Interviewer: A tyrosine sits in a loop at this site, offering both an aromatic ring and a hydroxyl. It belongs to our target, cysteine dioxygenase from Burkholderiales.

The target sequence: MLTSTLAPASQTGRSALGGLVAAIGRAIETAPPEQLPQAVCDALRDRLPAAGLLSAQQRQGHADRYTRHILYAHPQGLFTIVALVWRPGQITPIHGHYTWCSYFILEGDMQEEHFAWDPATRCATRRGIVHRPQGDAAASHAGMEEIHRLRNDGAGTAISIHVYGVDGPRVSTHVNRIAELAPA

The starting minibinder: MIKLTEKELEEFLEKNLSDDEEIFKEVFEVFKKFLKKGKVKAMYDENGNLVLALMDDGNVLEEFTFPRR

Computed backbone of the complex, before any changes:
């Protein structure tokens, strides 16, 4: 087995990431397509939290918006694991997905707003909000049937671990299908 | 702040999202709406990647990062 020599992560962190990668890979190989996001979500719950998963650099946020740190990109582009770091008040746009997505709240608490999509007007309307405490996980299918907005309403930094069904270079462009809020 | 014409934006996105015409078209329509409102910024990150940002109320709503090849 080859070890990574380029990452600053500890040996414990490299082992934790390797185990997570293997579990996600098995879930993708075995789950039917309609169950795949939940199967990956279950793998996240089984493997996380994991000691040493993130380096200090990978825990770093940014003042202007939530920060993406790619932890692993599958060589054939089957999935990418990303840490998102949320300083207080940081949010996503309202969005659906071009690919399946699963995530786990590693640290802190997040709020997940849910919206209904109207394809005729191409606008979103509010439906509700779900509190996602540390340790919680959720999954979304590709499409606009599960549109949401994630937000850190807490006083401290939150961190979530996300898995997307795209290769690493496409994470910022091929995942979030941005939706507009319906006019007041 | 870098100002982009609609044509310049379209050409850039078409080149950089050429692998998926549906995504290119949807992303361009979103950027076009923001561009008309003066809410698109273009910048380079510390690794030299081009970043296109959608702005809302003075804050970054979302960033699209295009890795150098």
């Amino acid at each position: 087995m080859l070890t990574s020599t380029l990452a600053p992560a500890s040996q414990t962190g490299r082992s934790a990431l390797g185990g997570l990668v293997a579990a996600i890979g098995r879930a993708i190989e075995t789950a039917p397509p309609e169950q795949l996001p939940q199967a990956v979500c279950d793998a996240l719950r089984d493997r996380l939290p994991a000691a040493g998963l993130l380096s200090a650099q990978q825990r770093q946020g940014h003042a202007d918006r939530y920060t993406r740190h790619i932890l692993y990109a599958h060589p054939q582009g089957l999935f990418t694991i990303v840490a998102l770091v949320w300083r207080p008040g940081q949010i996503t746009p309202i969005h659906g997905h071009y690919t399946w997505c699963s995530y786990f709240i590693l640290e802190g608490d997040m709020q997940e707003e849910h919206f209904a999509w109207d394809p005729a007007t191409r606008c979103a309307t509010r439906r509700g909000i779900v509190h996602r405490p540390q340790g919680d996980a959720a999954a979304s299918h590709a499409g606009m049937e599960e549109i949401h907005r994630l937000r850190n309403d807490g006083a401290g930094t939150a961190i979530s671990i996300h898995v997307y069904g795209v290769d690493g270079p496409r994470v910022s462009t091929h995942v979030n299908r941005i939706a507009e809020l319906a006019p007041a | 702040m870098i100002k982009l014409t609609e044509k310049e934006l379209e050409e850039f996105l078409e080149k950089n999202l050429s692998d998926d015409e549906e995504i290119f078209k949807e992303v361009f329509e979103v950027f076009k709406k923001f561009l008309k409102k003066g809410k698109v910024k273009a910048m380079y990150d510390e690794n030299g990647n081009l970043v296109l940002a959608l702005m809302d109320d003075g804050n970054v709503l979302e960033e699209f990062t295009f890795p150098r090849r």

How do they meet?

Designer: That tyrosine is the target's Tyr98, and it faces the binder's second helix. The binder's third strand runs past the target's Arg65, Pro93 and Thr173. Every structure and binding outcome here is computed, and none is measured. Each round is compared with the reference, the best design so far, and all mutations are in the binder.

Interviewer: Would p.Leu61Gln, p.Glu62Leu and p.Phe66Tyr be expected to raise or lower binding?

Designer: Lower it sharply, most likely, with no reliable pose. In the reference's third strand, Leu61 touches the target's Pro93 and Phe66 its Thr173. Glu62 forms salt bridges with target Arg65 and Arg68 and hydrogen bonds with Tyr66 and Asn176. Leucine can do neither, making it a plausible culprit.

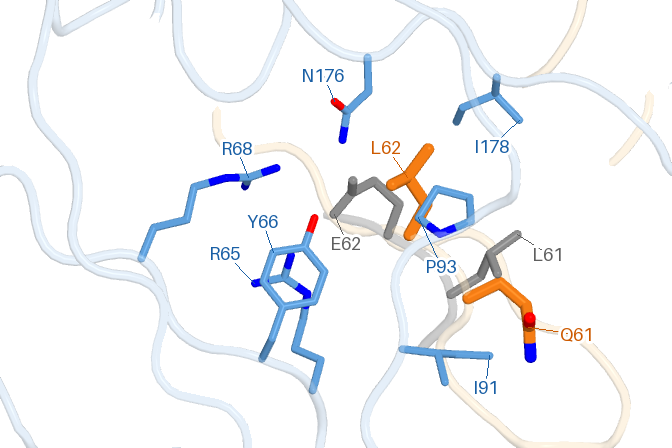
Here p.Glu62Leu and p.Leu61Gln are overlaid on the reference pose near target Arg65, Arg68 and Pro93, with old side chains gray, new ones orange and target residues blue. Dashes in these pictures mark polar contacts in a single prediction; the text goes by what most predictions agree on, which may be fewer bonds.

Interviewer: How should p.Leu4Ile with p.Lys7Glu and p.Ala53Val rank?

Designer: Below the reference in predicted binding. None of these positions steadily touches the target, before or after. Elsewhere, binder Asp19 loses its hydrogen bond to target His174 and binder Glu62 leaves Ile178, while binder Glu26 settles against Tyr98. Any effect seems indirect.

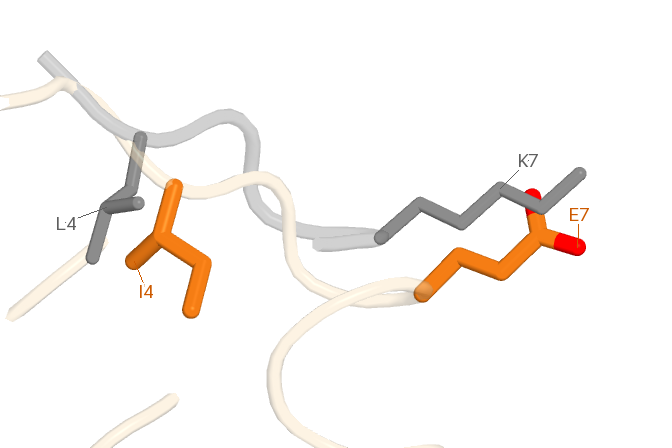
The mutations p.Leu4Ile and p.Lys7Glu are shown with no target residue close enough to draw.

Interviewer: Assume p.Ile23Val, p.Leu61Lys and p.Glu63Gln are introduced. Is binding predicted to drop?

Designer: Yes, steeply, and the binder cannot be placed with confidence. Ile23, in the second helix, normally nestles against target Tyr98 and His174, and valine is shorter. The other mutations put a charge where leucine meets target Pro93 and remove the acid paired with Arg65. Any could contribute.

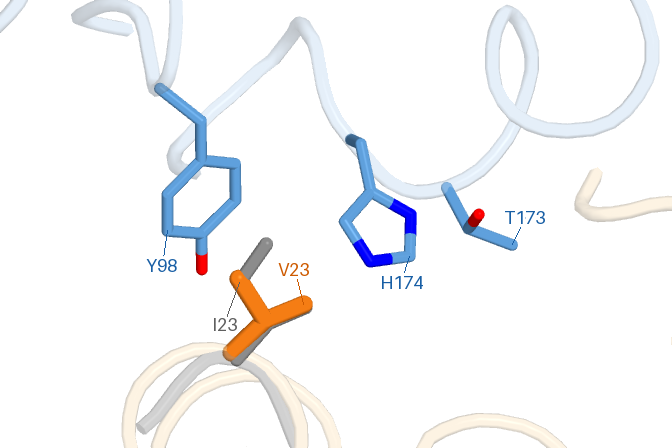
The mutation p.Ile23Val is shown beside target Tyr98, Thr173 and His174.

Interviewer: Do p.Phe64Arg and p.Thr65Tyr enhance binding?

Designer: No, predicted binding falls greatly, leaving no dependable pose. The reference's Phe64 lies against target Thr173 and Ile178, a patch probably ill suited to a charge. Binder Thr65 makes a backbone hydrogen bond to target Ser172, which tyrosine could in principle keep.

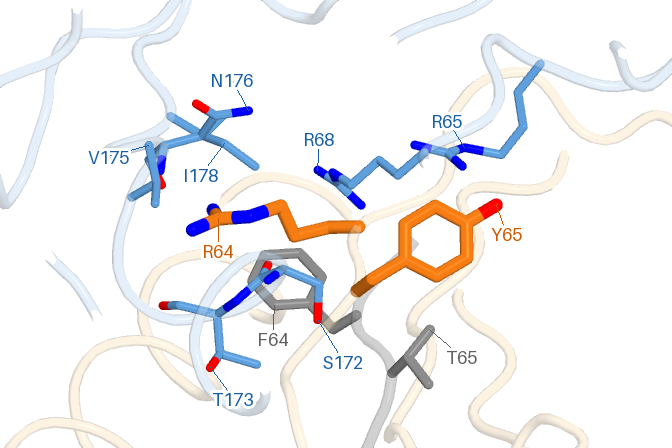
The mutations p.Thr65Tyr and p.Phe64Arg are overlaid on the reference pose near target Ser172, Thr173 and Ile178.

Interviewer: Which way would p.Lys33Gln and p.Leu54Phe move binding?

Designer: Far down, most likely, and the pose becomes uncertain. Neutral glutamine cannot keep Lys33's salt bridge to target Glu180. Leu54, in the second strand, only grazes target Ile178, so a ring there might instead crowd the binder's own fold.

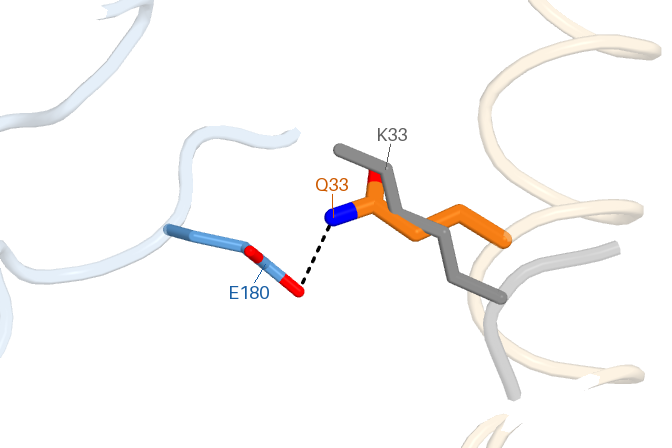
The mutation p.Lys33Gln is shown beside target Glu180.

Interviewer: Where do p.Asp19Gln and p.Val60Ser rank?

Designer: Far below the reference in the prediction, without a trustworthy pose. The binder's loop residue Asp19 pairs with target Arg170 and hydrogen-bonds to His174, while its Val60 rests against Arg65. Losing the charge, the nonpolar contact or both may be responsible.

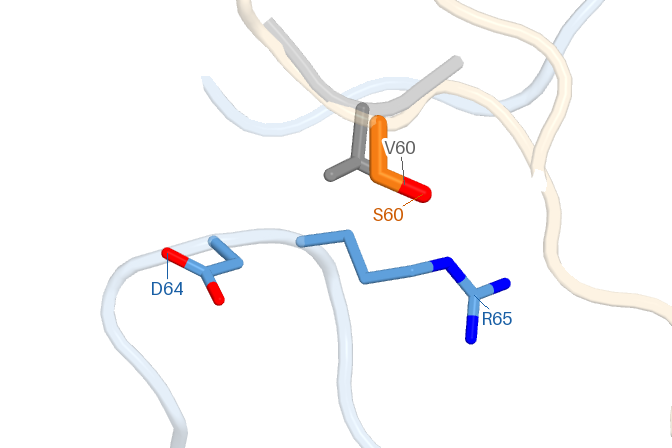
The mutation p.Val60Ser is shown near target Asp64 and Arg65.

Interviewer: Suppose we introduce p.Val30Ser, p.Lys33Arg and p.Leu54Met. Does predicted binding drop?

Designer: Yes, heavily, and no convincing pose emerges. Arginine retains the charge facing target Glu180, and methionine remains nonpolar. Serine gives up the hydrophobic side chain that Val30 sets against target Ile178, so I suspect it most, though it is not tested alone.

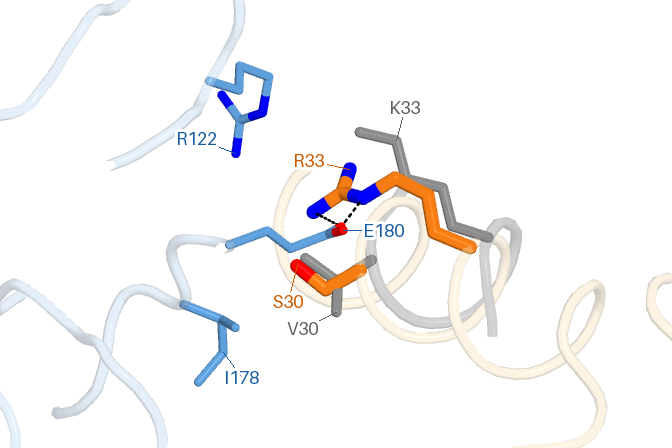
The mutations p.Lys33Arg and p.Val30Ser are shown near target Arg122, Ile178 and Glu180.

Interviewer: Do p.Glu21Pro, p.Glu26Asp and p.Glu29Arg enhance binding?

Designer: Yes, they are predicted to, and this becomes the reference. All sit in the second helix. Glu26 hydrogen-bonds to target Tyr98 and pairs with Arg177; the shorter Asp26 rests against Tyr98 and pairs with both Arg122 and Arg177, which may explain the gain. Position 29 goes from no steady contact to touching target Arg122, despite their like charges. Position 21 stays off the interface.

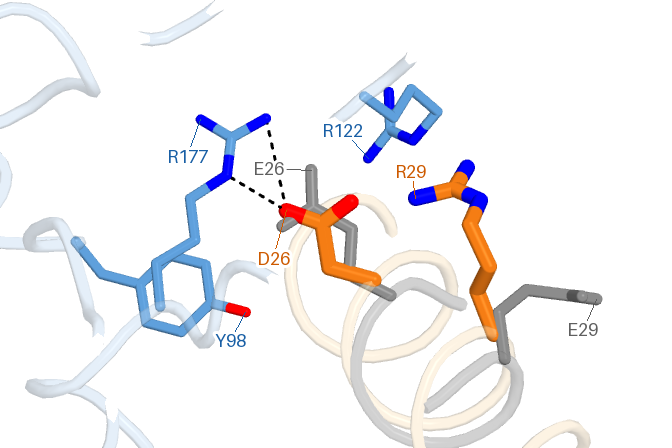
The mutations p.Glu26Asp and p.Glu29Arg are shown with target Tyr98, Arg122 and Arg177.

Interviewer: Would p.Glu22Lys, p.Val27Asn and p.Glu62Asn raise or lower expected binding?

Designer: Lower it greatly, most likely. Asn62 still touches target Pro93 and Ile178 but loses the glutamate's salt bridges and hydrogen bonds. Position 22, previously without steady contact, now brings a positive charge near target Arg177. Asn27, like the valine, only brushes Tyr98. Poorer charge matching is a reasonable inference.

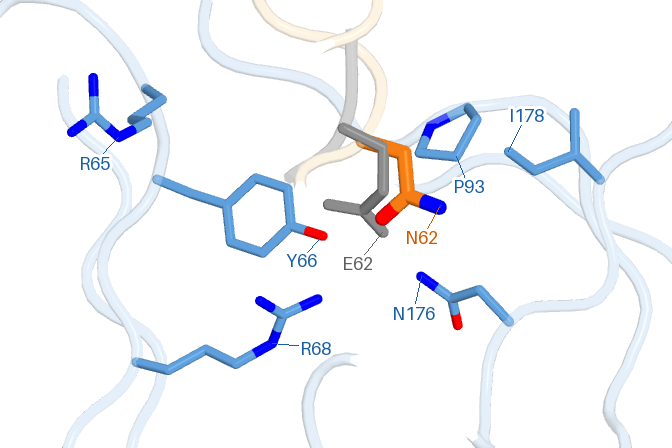
The mutation p.Glu62Asn is shown among target Arg65, Tyr66, Arg68 and Asn176.

Interviewer: How should p.Glu63Arg with p.Phe64Gln rank?

Designer: Far below the reference in modelled binding. Position 63 trades its salt bridge with target Arg65 for one with Asp64. Binder Gln64 keeps contact with Thr173 but loses Ile178. Neighboring Glu62 also lets go of target Tyr66, Arg68 and Pro93, suggesting a disturbance along the strand.

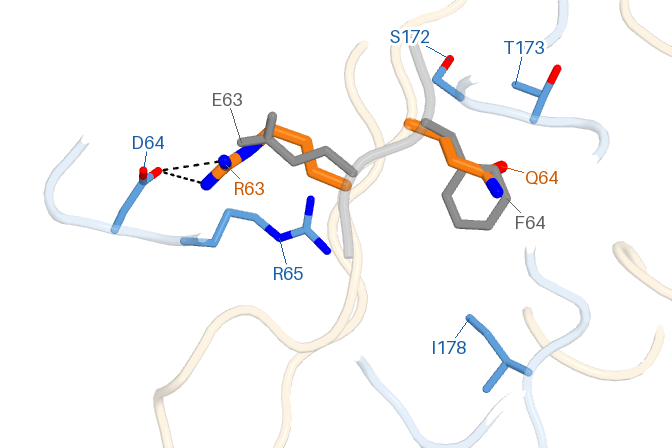
The mutations p.Glu63Arg and p.Phe64Gln are shown near target Asp64, Arg65, Thr173 and Ile178.

Interviewer: Assume p.Asp19Gly, p.Leu54Met and p.Phe64Ile. Is a drop predicted?

Designer: Yes, a large one. Gly19 loses the links to target Arg170 and His174. Ile64 touches target Ser172 and Thr173 but no longer Ile178, which binder Met54 now meets more fully. Hydrophobicity alone may not replace phenylalanine's reach, though the glycine clouds that reading.

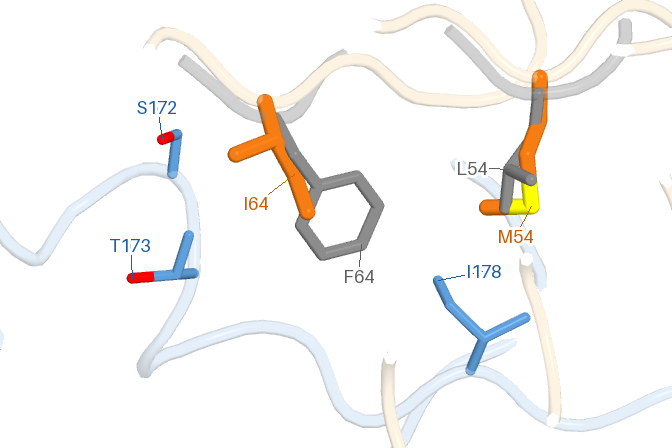
The mutations p.Phe64Ile and p.Leu54Met are shown with target Ser172, Thr173 and Ile178.

Interviewer: Do p.Leu17Lys and p.Asp19Val enhance binding?

Designer: No, they greatly reduce predicted binding. Leu17, in the first helix, lightly touches target Thr173 and His174, and Asp19 engages Arg170 and His174. Neither replacement holds a steady contact. New contacts from binder Val27 to target Tyr98 and binder Lys37 to Glu180 apparently cannot compensate.

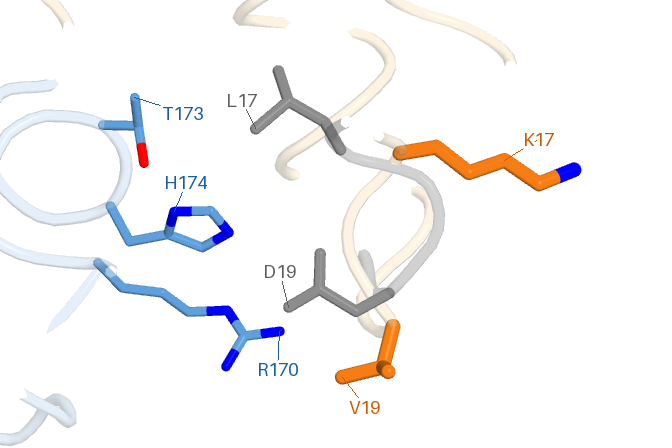
The mutations p.Asp19Val and p.Leu17Lys are shown near target Arg170, Thr173 and His174.

Interviewer: Would binding be expected to rise or fall with p.Ile23Tyr, p.Asp26Val and p.Phe64Gly?

Designer: Fall sharply, most likely, with no credible pose. Tyrosine adds bulk where Ile23 meets target Tyr98 and His174, valine cannot pair with Arg122 or Arg177, and glycine removes the ring covering Thr173 and Ile178. Their effects cannot be separated.

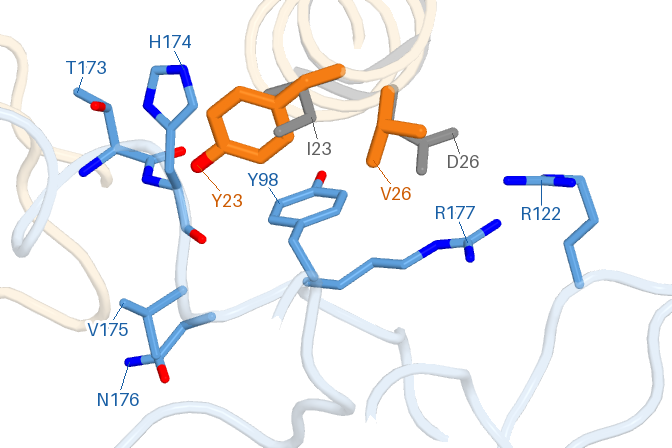
The mutations p.Ile23Tyr and p.Asp26Val are overlaid on the reference pose near target Tyr98, Arg122, His174 and Arg177.

Interviewer: Where does p.Leu17Tyr with p.Val27Asn rank?

Designer: Far above the reference in predicted binding, so both are carried forward. Where leucine merely skims the target, Tyr17 lies against Thr173 and His174 and hydrogen-bonds to Thr173's backbone. Asn27 turns valine's glancing contact with target Tyr98 into close contact and a hydrogen bond. Both seem to combine fit with polar bonding, although binder Asp19 loses its salt bridge to Arg170. Asn27 makes no such bond in round nine, so context apparently matters.

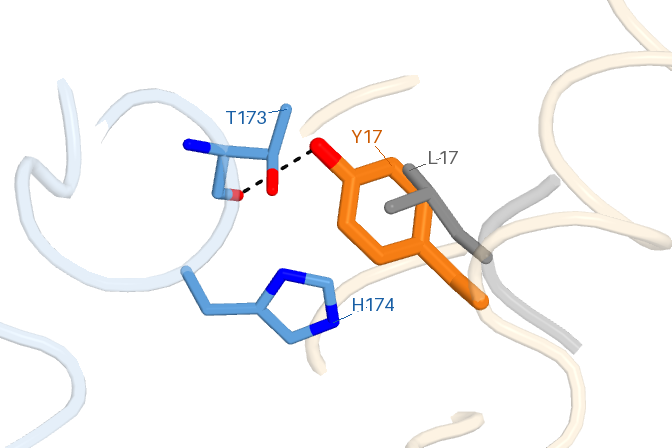
The mutation p.Leu17Tyr is shown beside target Thr173 and His174.

Interviewer: With p.Asn16Asp, p.Asn49Met and p.Phe66Tyr, is binding predicted to drop?

Designer: Yes, so the reference stands. Position 16 still grazes target His174, position 49 stays clear of the target, and position 66 still meets Thr173. These contacts do not explain the decline.

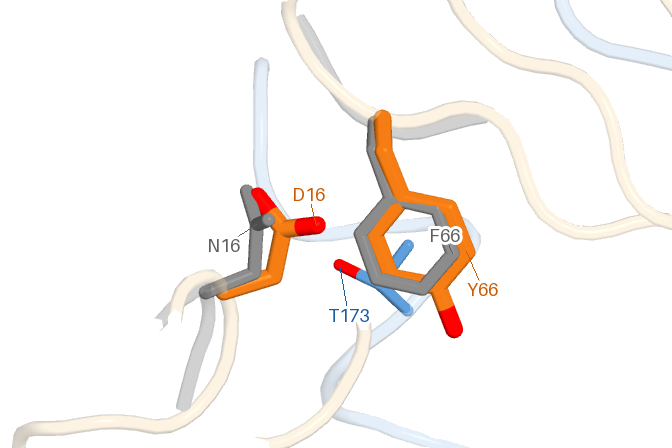
The mutations p.Phe66Tyr and p.Asn16Asp are shown with target Thr173.

Interviewer: Which design is best overall?

Designer: The one carrying p.Leu17Tyr, p.Glu21Pro, p.Glu26Asp, p.Val27Asn and p.Glu29Arg. Its predicted binding is far better than the start's, and its modelled interface is confident.

The final sequence: MIKLTEKELEEFLEKNYSDDPEIFKDNFRVFKKFLKKGKVKAMYDENGNLVLALMDDGNVLEEFTFPRR

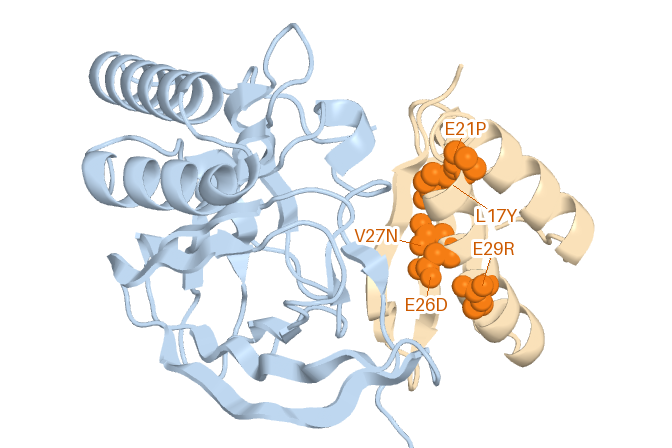
The whole final complex shows the target in pale blue, the binder in pale orange and the mutated side chains as orange spheres.

Interviewer: What does this target want from a binder?

Designer: The predictions favor acids facing its arginines: binder Asp26 for Arg122 and Arg177, and Glu62 for Arg68 and the hydrogen-bonding partners nearby. Binder Lys33 complements the target's Glu180. They favor nonpolar side chains at binder Ile23, Val30, Val60 and Leu61, with phenylalanines at 64 and 66 over target Thr173. They also favor side chains that both fit closely and hydrogen-bond, as binder Tyr17 does at Thr173 and Asn27 at Tyr98.

They argue against removing those acids or Asp19, replacing Phe64, or adding positive charge near target Arg177. Since the mutations always come in groups, each preference remains an inference.